# A helical minibinder for a Duf167 domain protein

A protein surface that mixes hydrophobic and charged side chains asks two things of a binder. The nonpolar groups need to be covered closely enough to exclude water, while the charges and backbone carbonyls among them need either a partner or continued access to solvent. The target here, a Duf167 domain protein from the fungal family Sclerotiniaceae, presented this problem across a stretch of helices and loops. Nothing was tested at the bench, and all structures and effects on binding came from computation.

Target sequence: MASIIPTMKCTAGGFLKIVKQTIHLSCHVKPNSSASRVGVKAFSDTSSSIEVCVAQPARDNEANKGVVEVLSHILKCPKTDLEVIRGKTSKNKIIAYKGIEDLLANDSLAELTLEGVRQRLQMASRTAEP

Starting binder, 83 residues: QFILSRRLKRRLLRFFQQQVDDLIEQYSRVKRKLRKLLARMARNGGRGSRQQQQQEQSFRNEMQQIKRQLKLIAKIMKIIKAS

Here is the predicted structure of the unmutated complex.
Amino acid sequence: MASIIPTMKCTAGGFLKIVKQTIHLSCHVKPNSSASRVGVKAFSDTSSSIEVCVAQPARDNEANKGVVEVLSHILKCPKTDLEVIRGKTSKNKIIAYKGIEDLLANDSLAELTLEGVRQRLQMASRTAEP
Amino acid sequence: QFILSRRLKRRLLRFFQQQVDDLIEQYSRVKRKLRKLLARMARNGGRGSRQQQQQEQSFRNEMQQIKRQLKLIAKIMKIIKAS
């Protein structure tokens, strides 16, 4: 209940933040997932990262491609708007979402944009089973 | 100042958040079309036809309209949250 009314400096949970007119997503990537489990697992407003299941094997290049593909589909953006900027050899990755800089330049629009991203992730997380 | 029941407040905020999600998607689609158009104009020596220049301006106008709509919704949601 404490986060029902977002403030001007928007906070969409620990896994989402705005950095230099991009959005950074903190993800924990689970490789080798079955097709039925590929996607984003359930998360809360206080989650520090979101779990993203990908079909690709644990090899870093494959897992990186997998997380970008999953997020590209969920966010309805081209893969080129998404980049793994940290944790390329780790299951804990930071993905930068670029291409929406104009929407992030204004504090009110930035808050709405961040909440829109959160809602897309929440809607896609319908398969929140272990 | 408006005074709203908690139930109505939550329903209104959900409605406007859905509108925000749709507008962000529309913005992204138009921006992609603009990027493709600009790339085509650049391949032709940087000189776009009159039709391409009009299409460019049309896409930019649409993006500005979407941003204007988002700003209005932000104001409305702020009022609802304060009520």

Each variant was made from, and compared with, the best design up to that point, called the parent sequence. All substitutions were in the binder. The starting design could not be placed on the target with confidence.

## Side chains of binder helices 1 and 2

I24E, in helix 1, left predicted affinity about the same. It exchanged a branched hydrocarbon for a carboxylate, but neither version had a reliable pose, so the comparison said little about what this position needed. The substitution was not kept.

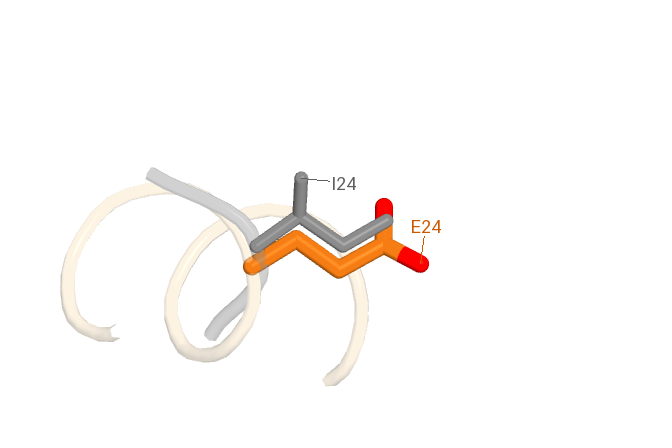
I24E with the old binder laid onto the new pose and no target residue near enough to draw; close-ups show the old side chain in gray, the new one in orange and any target residues in blue. The close-ups each come from a single predicted structure, whose polar contacts are dashed; the text goes by what most predictions agree on, which may be fewer bonds.

A74F, in helix 2, was predicted to impair binding and was dropped. The placement of the binder remained uncertain with the added aromatic ring, leaving no contacts from which to explain the decline.

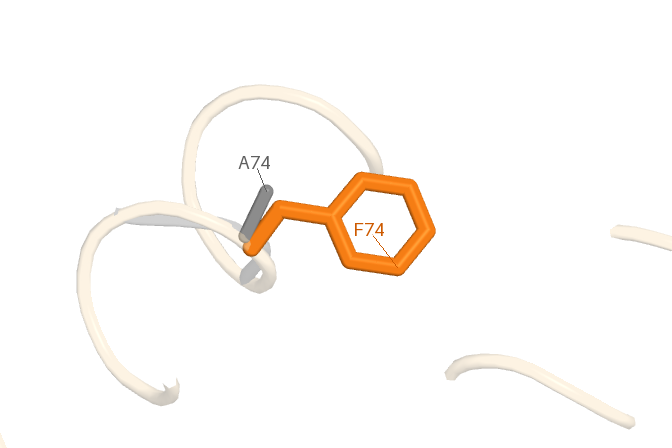
A74F with the old binder laid onto the new pose; no target residue is close enough to be drawn.

With the charge reversal E25K in helix 1, predicted affinity decreased. Again there was no dependable complex to interpret, and the starting design remained the parent sequence.

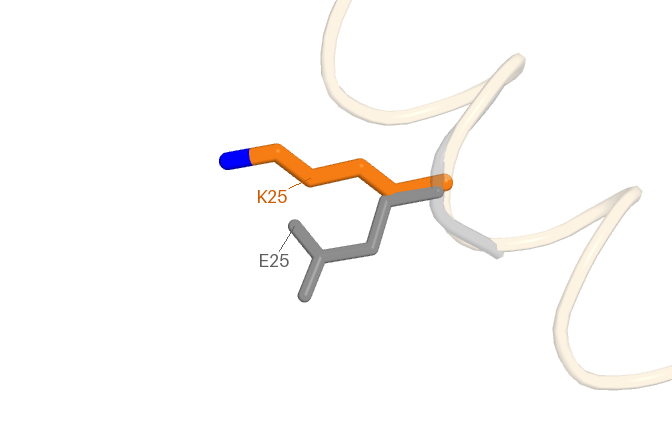
E25K with the old binder laid onto the new pose and no target residue within drawing range.

The R29W variant was expected to be a stronger binder and became the parent sequence. The binder now took up a defined position, in which the new tryptophan on helix 1 lay against target loop residues C77 and P78 and formed a hydrogen bond to the backbone of target K76. An indole offers a flat nonpolar face and an NH donor in one rigid group, which may have located the helix better than a flexible arginine could.

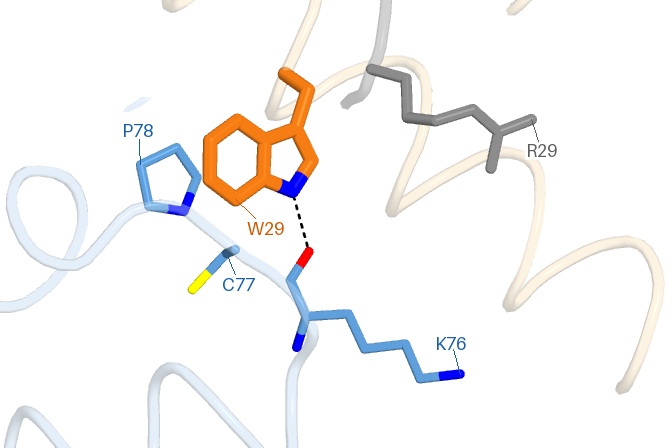
R29W beside target K76, C77 and P78.

## The middle of helix 1

Y27W was predicted to improve binding and was carried forward. The tyrosine had packed against target I100 and L103 and formed a hydrogen bond with target D102. The tryptophan rested on D102 and L103 and bonded instead to the backbone of target G99, while binder L70 lost contact with target L109. The broader ring may have fitted this junction of loop and helix better, although the contacts showed an exchange more than an obvious gain.

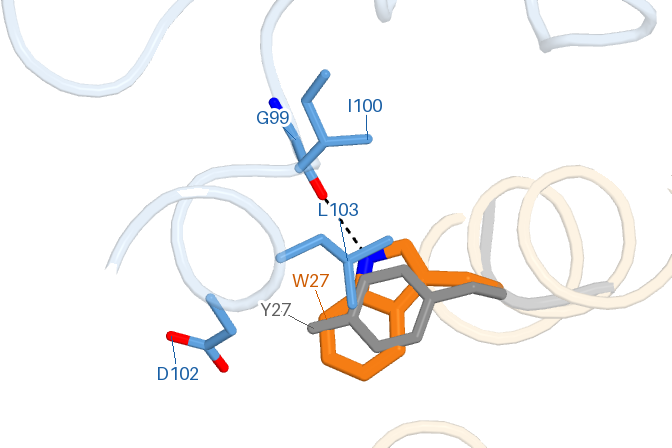
Y27W with target G99, I100, D102 and L103.

Predicted affinity increased with D21Y, which joined the parent sequence. The aspartate had touched only target R120, whereas the tyrosine reached both R120 and G116 on the same target helix. Glycine leaves room for a ring to approach a helix closely, and arginine offers a long surface to pack against. That packing apparently outweighed the loss of a salt bridge between binder E25 and R120.

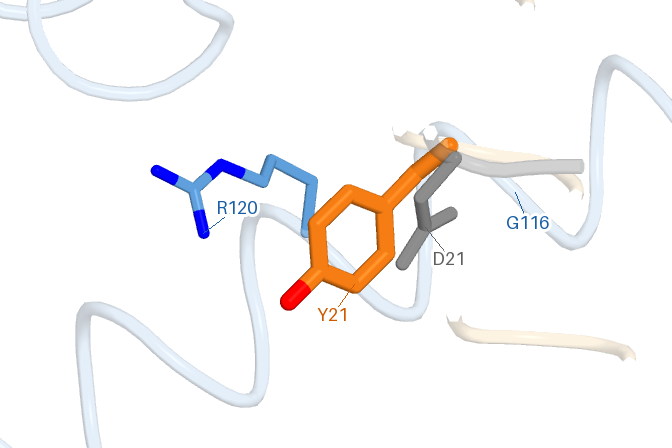
D21Y next to target G116 and R120.

The Y21R variant was expected to be a weaker binder and was set aside. The arginine held no lasting contact with the target, the packing on G116 and R120 was gone, and the binder adopted a different pose. Losing the ring and bringing a positive charge near target R120 could both have contributed.

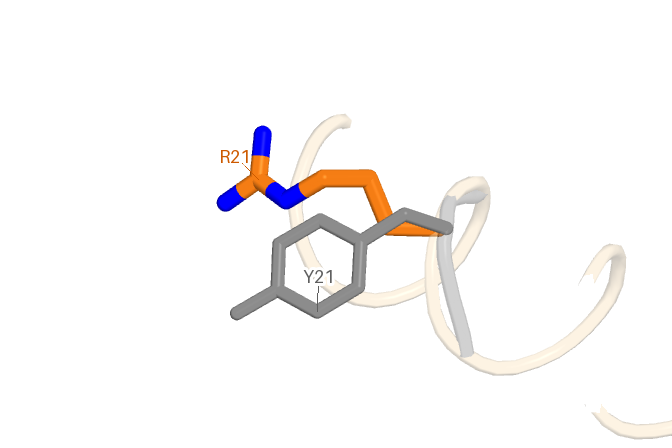
Y21R with the old binder laid onto the new pose; no target residue is near enough to appear.

## The target's leucine patch and K76 loop

L70F and M77R, made together in helix 2, had no appreciable effect on predicted affinity. Binder L70 had touched target L103 and L112, and the phenylalanine extended this to L109 and T113. The arginine lay against target L112, as the methionine had. Elsewhere, binder K31 gained packing on target G99 and a salt bridge with target E101, and binder K67 met target D102. These extra contacts brought no net benefit, and neither substitution was retained.

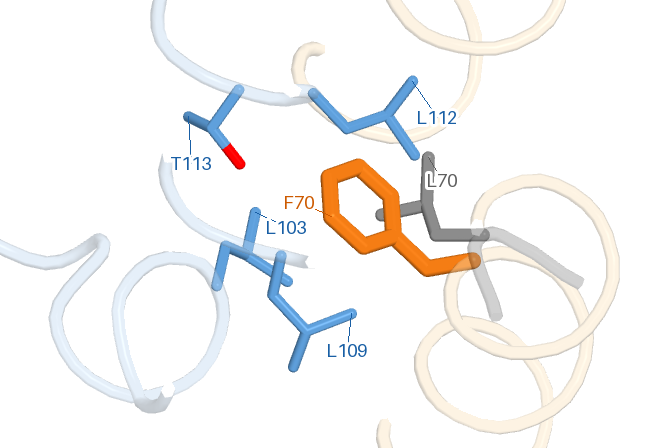
L70F among target L103, L109, L112 and T113.

E25Y was predicted to impair binding severely and was discarded. Both the glutamate and the tyrosine packed on target K76, and binder K31 again picked up contacts with target G99 and E101. Removing an acid next to a lysine may have cost some attraction, but the contacts did not account for so large a decline.

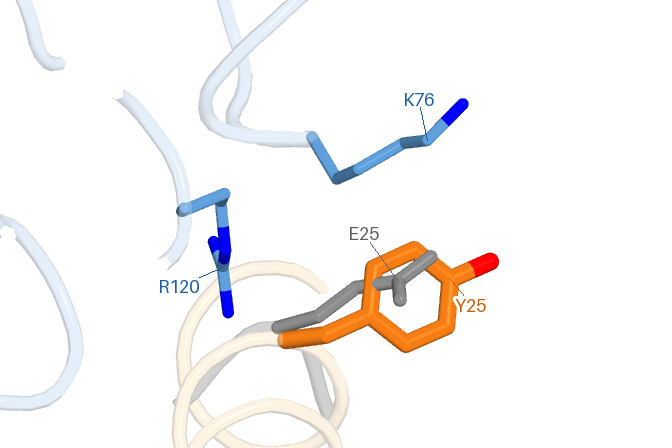
E25Y near target K76 and R120.

The double variant with Q18K and E25R, both in helix 1, was expected to be a stronger binder and became the parent sequence. Position 18 only grazed target M123 before and after, and position 25 continued to pack on target K76, while binder S28 lost its contact with target C77. The pair made the helix more positive, but the contacts offered no clear explanation, and neither substitution could be credited alone.

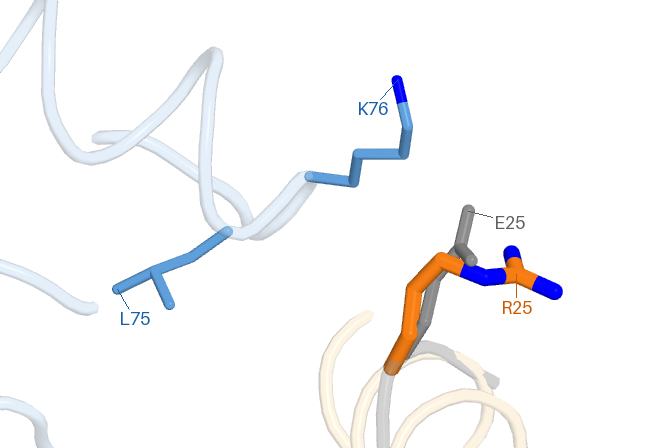
E25R alongside target L75 and K76.

## Helix 1 from position 17 to position 25

Q17Y increased predicted affinity and was kept. The glutamine had lain against target E115, G116 and Q119, and the tyrosine retained E115 and Q119. Binder R14 gained packing on target M123, and binder Y21 moved off target G116. The ring may have covered the aliphatic parts of the two polar side chains more effectively while allowing the helix to settle a little differently.

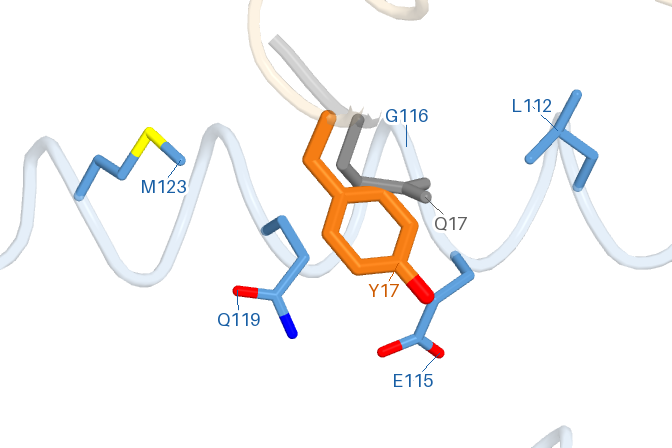
Q17Y with target L112, E115, G116, Q119 and M123.

The reversion R25E left predicted affinity essentially unchanged, so the arginine stayed. In this parent sequence, R25 packed on target K76 and C77 and formed hydrogen bonds to the K76 backbone and to target Y97. The glutamate kept only the packing on K76, and binder K31 lost a salt bridge with target D102. Other binder residues may have compensated: S28 bonded to Y97, W27 bonded to the target G99 backbone, and Y21 returned to target G116. Despite its many contacts, the arginine was dispensable in this background.

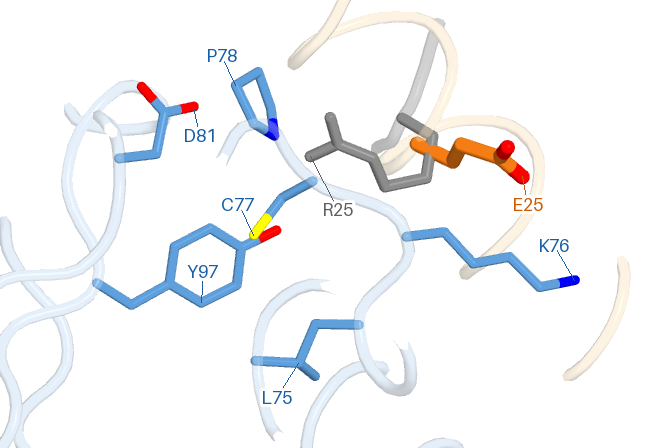
R25E with target L75, K76, C77, P78, D81 and Y97.

With Y21W, predicted affinity decreased sharply, and the tyrosine was retained. By this stage binder Y21 packed among target L75, V117 and R120, with hydrogen bonds to the L75 backbone and to target Y97. The tryptophan made neither bond and lay against target K76 and R120 instead. Binder R14 lost target M123, and binder R25 lost its hold on the K76 backbone and C77. New hydrogen bonds from binder W27, S28 and W29 did not make up the difference. The indole was probably too wide for the space, and it had no hydroxyl at its tip.

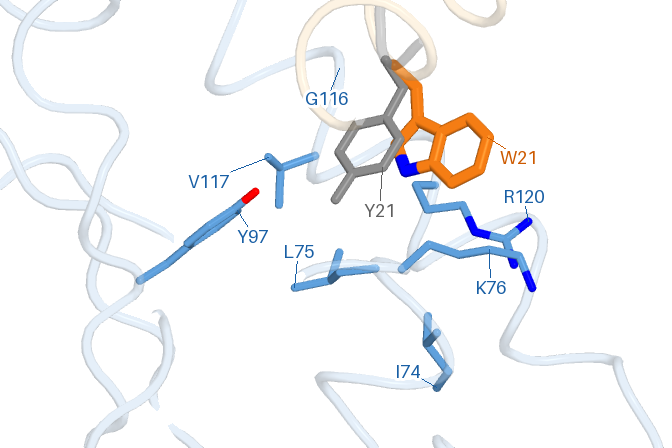
Y21W surrounded by target I74, L75, K76, Y97, G116, V117 and R120.

## The target surface from L103 to R120

K71L, in helix 2, was predicted to make little difference to binding and was not adopted. Lysine and leucine both packed on target L109. The methylene groups of the lysine presumably already supplied the nonpolar contact available at this loop.

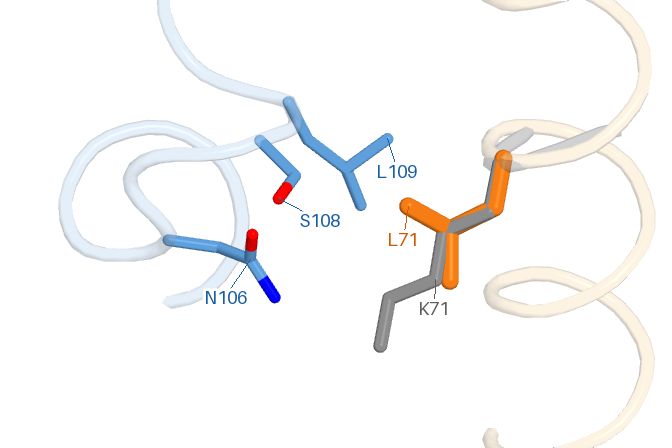
K71L near target N106, S108 and L109.

The Y21V variant was expected to be a much weaker binder and was dropped. Valine touched target G116 and R120 but lost the tyrosine's packing on L75 and V117 and both of its hydrogen bonds. Binder R14 and K18 came away from target M123, and binder R25 lost its bond to the target K76 backbone. Binder W29 regained that loop and binder I73 reached target L112, but these gains were not enough. Together with the aspartate, arginine and tryptophan results, this suggested that position 21 needed tyrosine's particular combination of length, flat shape and terminal hydroxyl.

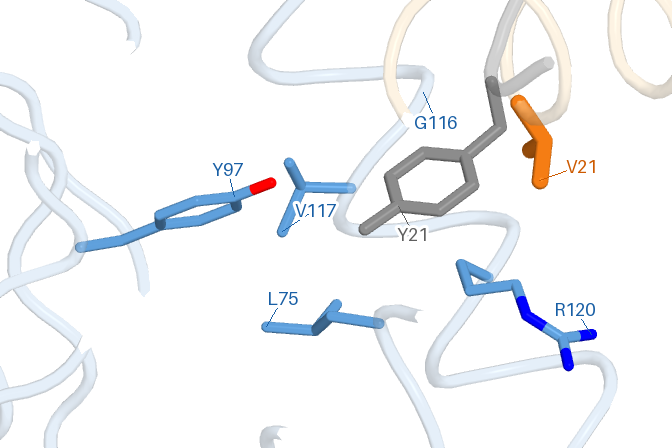
Y21V with target L75, Y97, G116, V117 and R120.

I24F lowered predicted affinity greatly and was not carried forward. The isoleucine had packed on target L103 and T113, and the phenylalanine added Y97 and I100. However, binder L70 lost target L103 and L109, and binder R14 lost target M123. The larger side chain seems to have acted as a wedge, gaining local contacts at the expense of both binder helices.

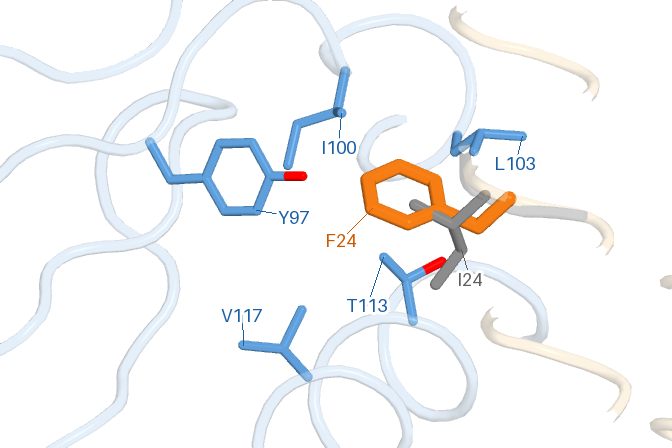
I24F among target Y97, I100, L103, T113 and V117.

Predicted affinity held roughly steady with K67E, and the parent sequence kept its lysine. That helix 2 residue had only brushed target L109. The glutamate packed against it more fully, while binder L70 lost target L103 and L109. Tolerance of a charge reversal suggested that position 67 was largely exposed to solvent.

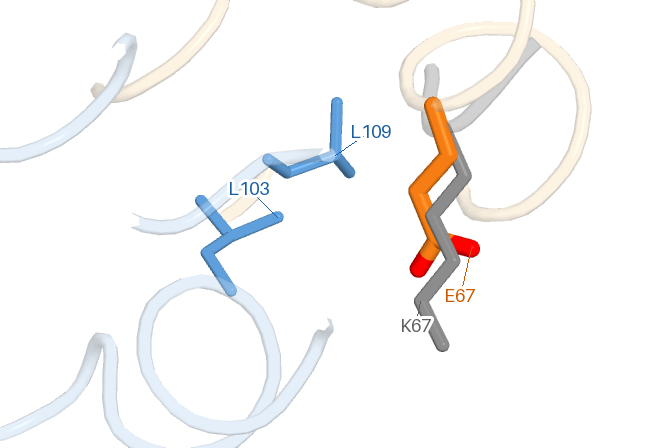
K67E beside target L103 and L109.

L70H was predicted to impair binding and was left out. The leucine had sat against target L103, L109 and L112. Histidine kept only L109 and added a hydrogen bond to target T113, while binder R25 lost its contacts with target C77 and Y97. A polar imidazole was probably a poor match for a cluster of leucines, even with a hydrogen-bonding partner available.

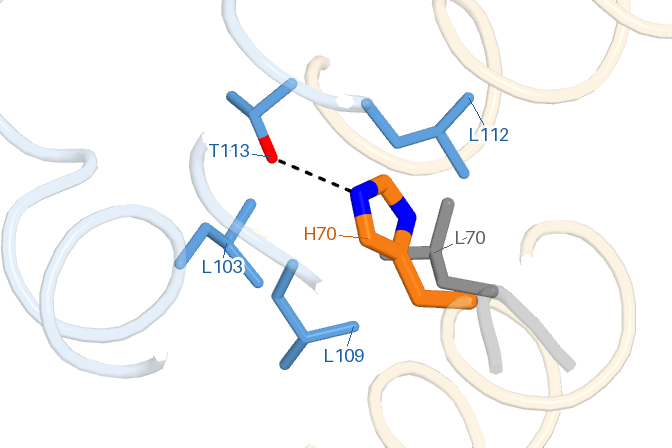
L70H with target L103, L109, L112 and T113.

The A74E variant was expected to bind about as well as the parent sequence and did not replace it. Alanine made only glancing contact with target L112, and glutamate made similarly light contact with L112 and S108. The position appeared to lie at the rim, where a carboxylate could remain solvated.

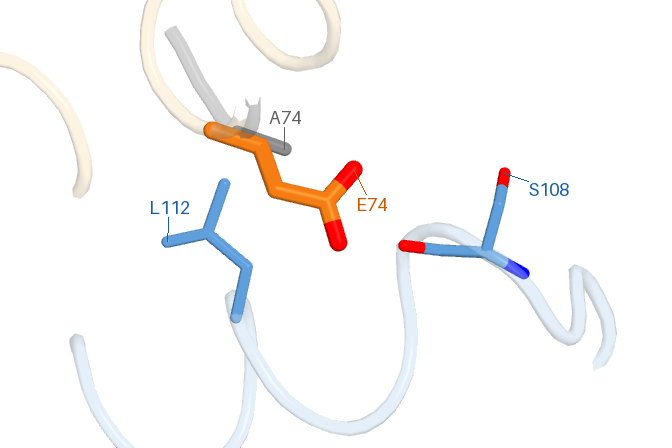
A74E near target S108 and L112.

## The whole interface

The best design carried Q17Y, Q18K, D21Y, E25R, Y27W and R29W, all in helix 1. It was expected to be a far stronger binder than the starting design, and its interface was predicted with confidence.

Final binder: QFILSRRLKRRLLRFFYKQVYDLIRQWSWVKRKLRKLLARMARNGGRGSRQQQQQEQSFRNEMQQIKRQLKLIAKIMKIIKAS

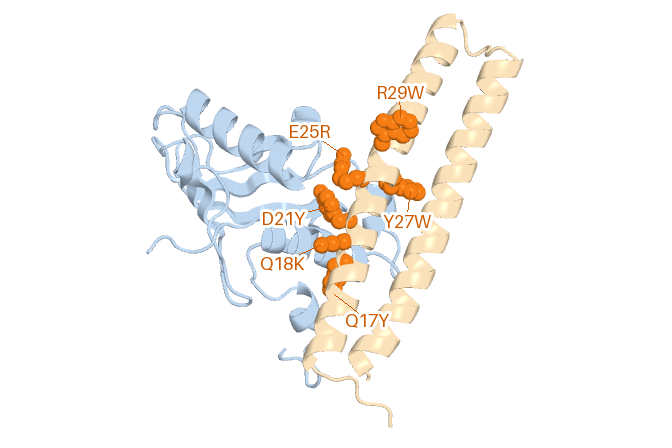
The final complex, with the target in pale blue, the binder in pale orange and the side chains that differ from the start as orange spheres.

The predictions favored an interface carried mainly by helix 1 and centered on tyrosine at binder position 21, packed among target L75, V117 and R120 and hydrogen bonded to the L75 backbone and Y97. Next to it, the target's leucine patch suited moderately sized nonpolar side chains: binder V20 on L112, I24 on L103 and T113, and L70 on L103, L109 and L112. Aromatic rings were favored on either flank, with binder Y17 over target E115 and Q119 and binder W27 over target D102 and L103. Tryptophan at 29 was favored when the pose first formed, although it was not among the final contacts.

Long charged side chains completed the modelled edges. Binder R14 and K18 lay on target M123, R25 met the K76 loop and Y97, K71 covered L109, and K31 and R32 formed salt bridges with target D102 and D81, respectively. Once the binder had a pose, glutamate was tolerated at 25, 67 and 74, and leucine at 71. The predictions argued against larger, smaller or charged replacements for Y21, aromatic bulk at 24, tyrosine at 25 and a polar ring at 70.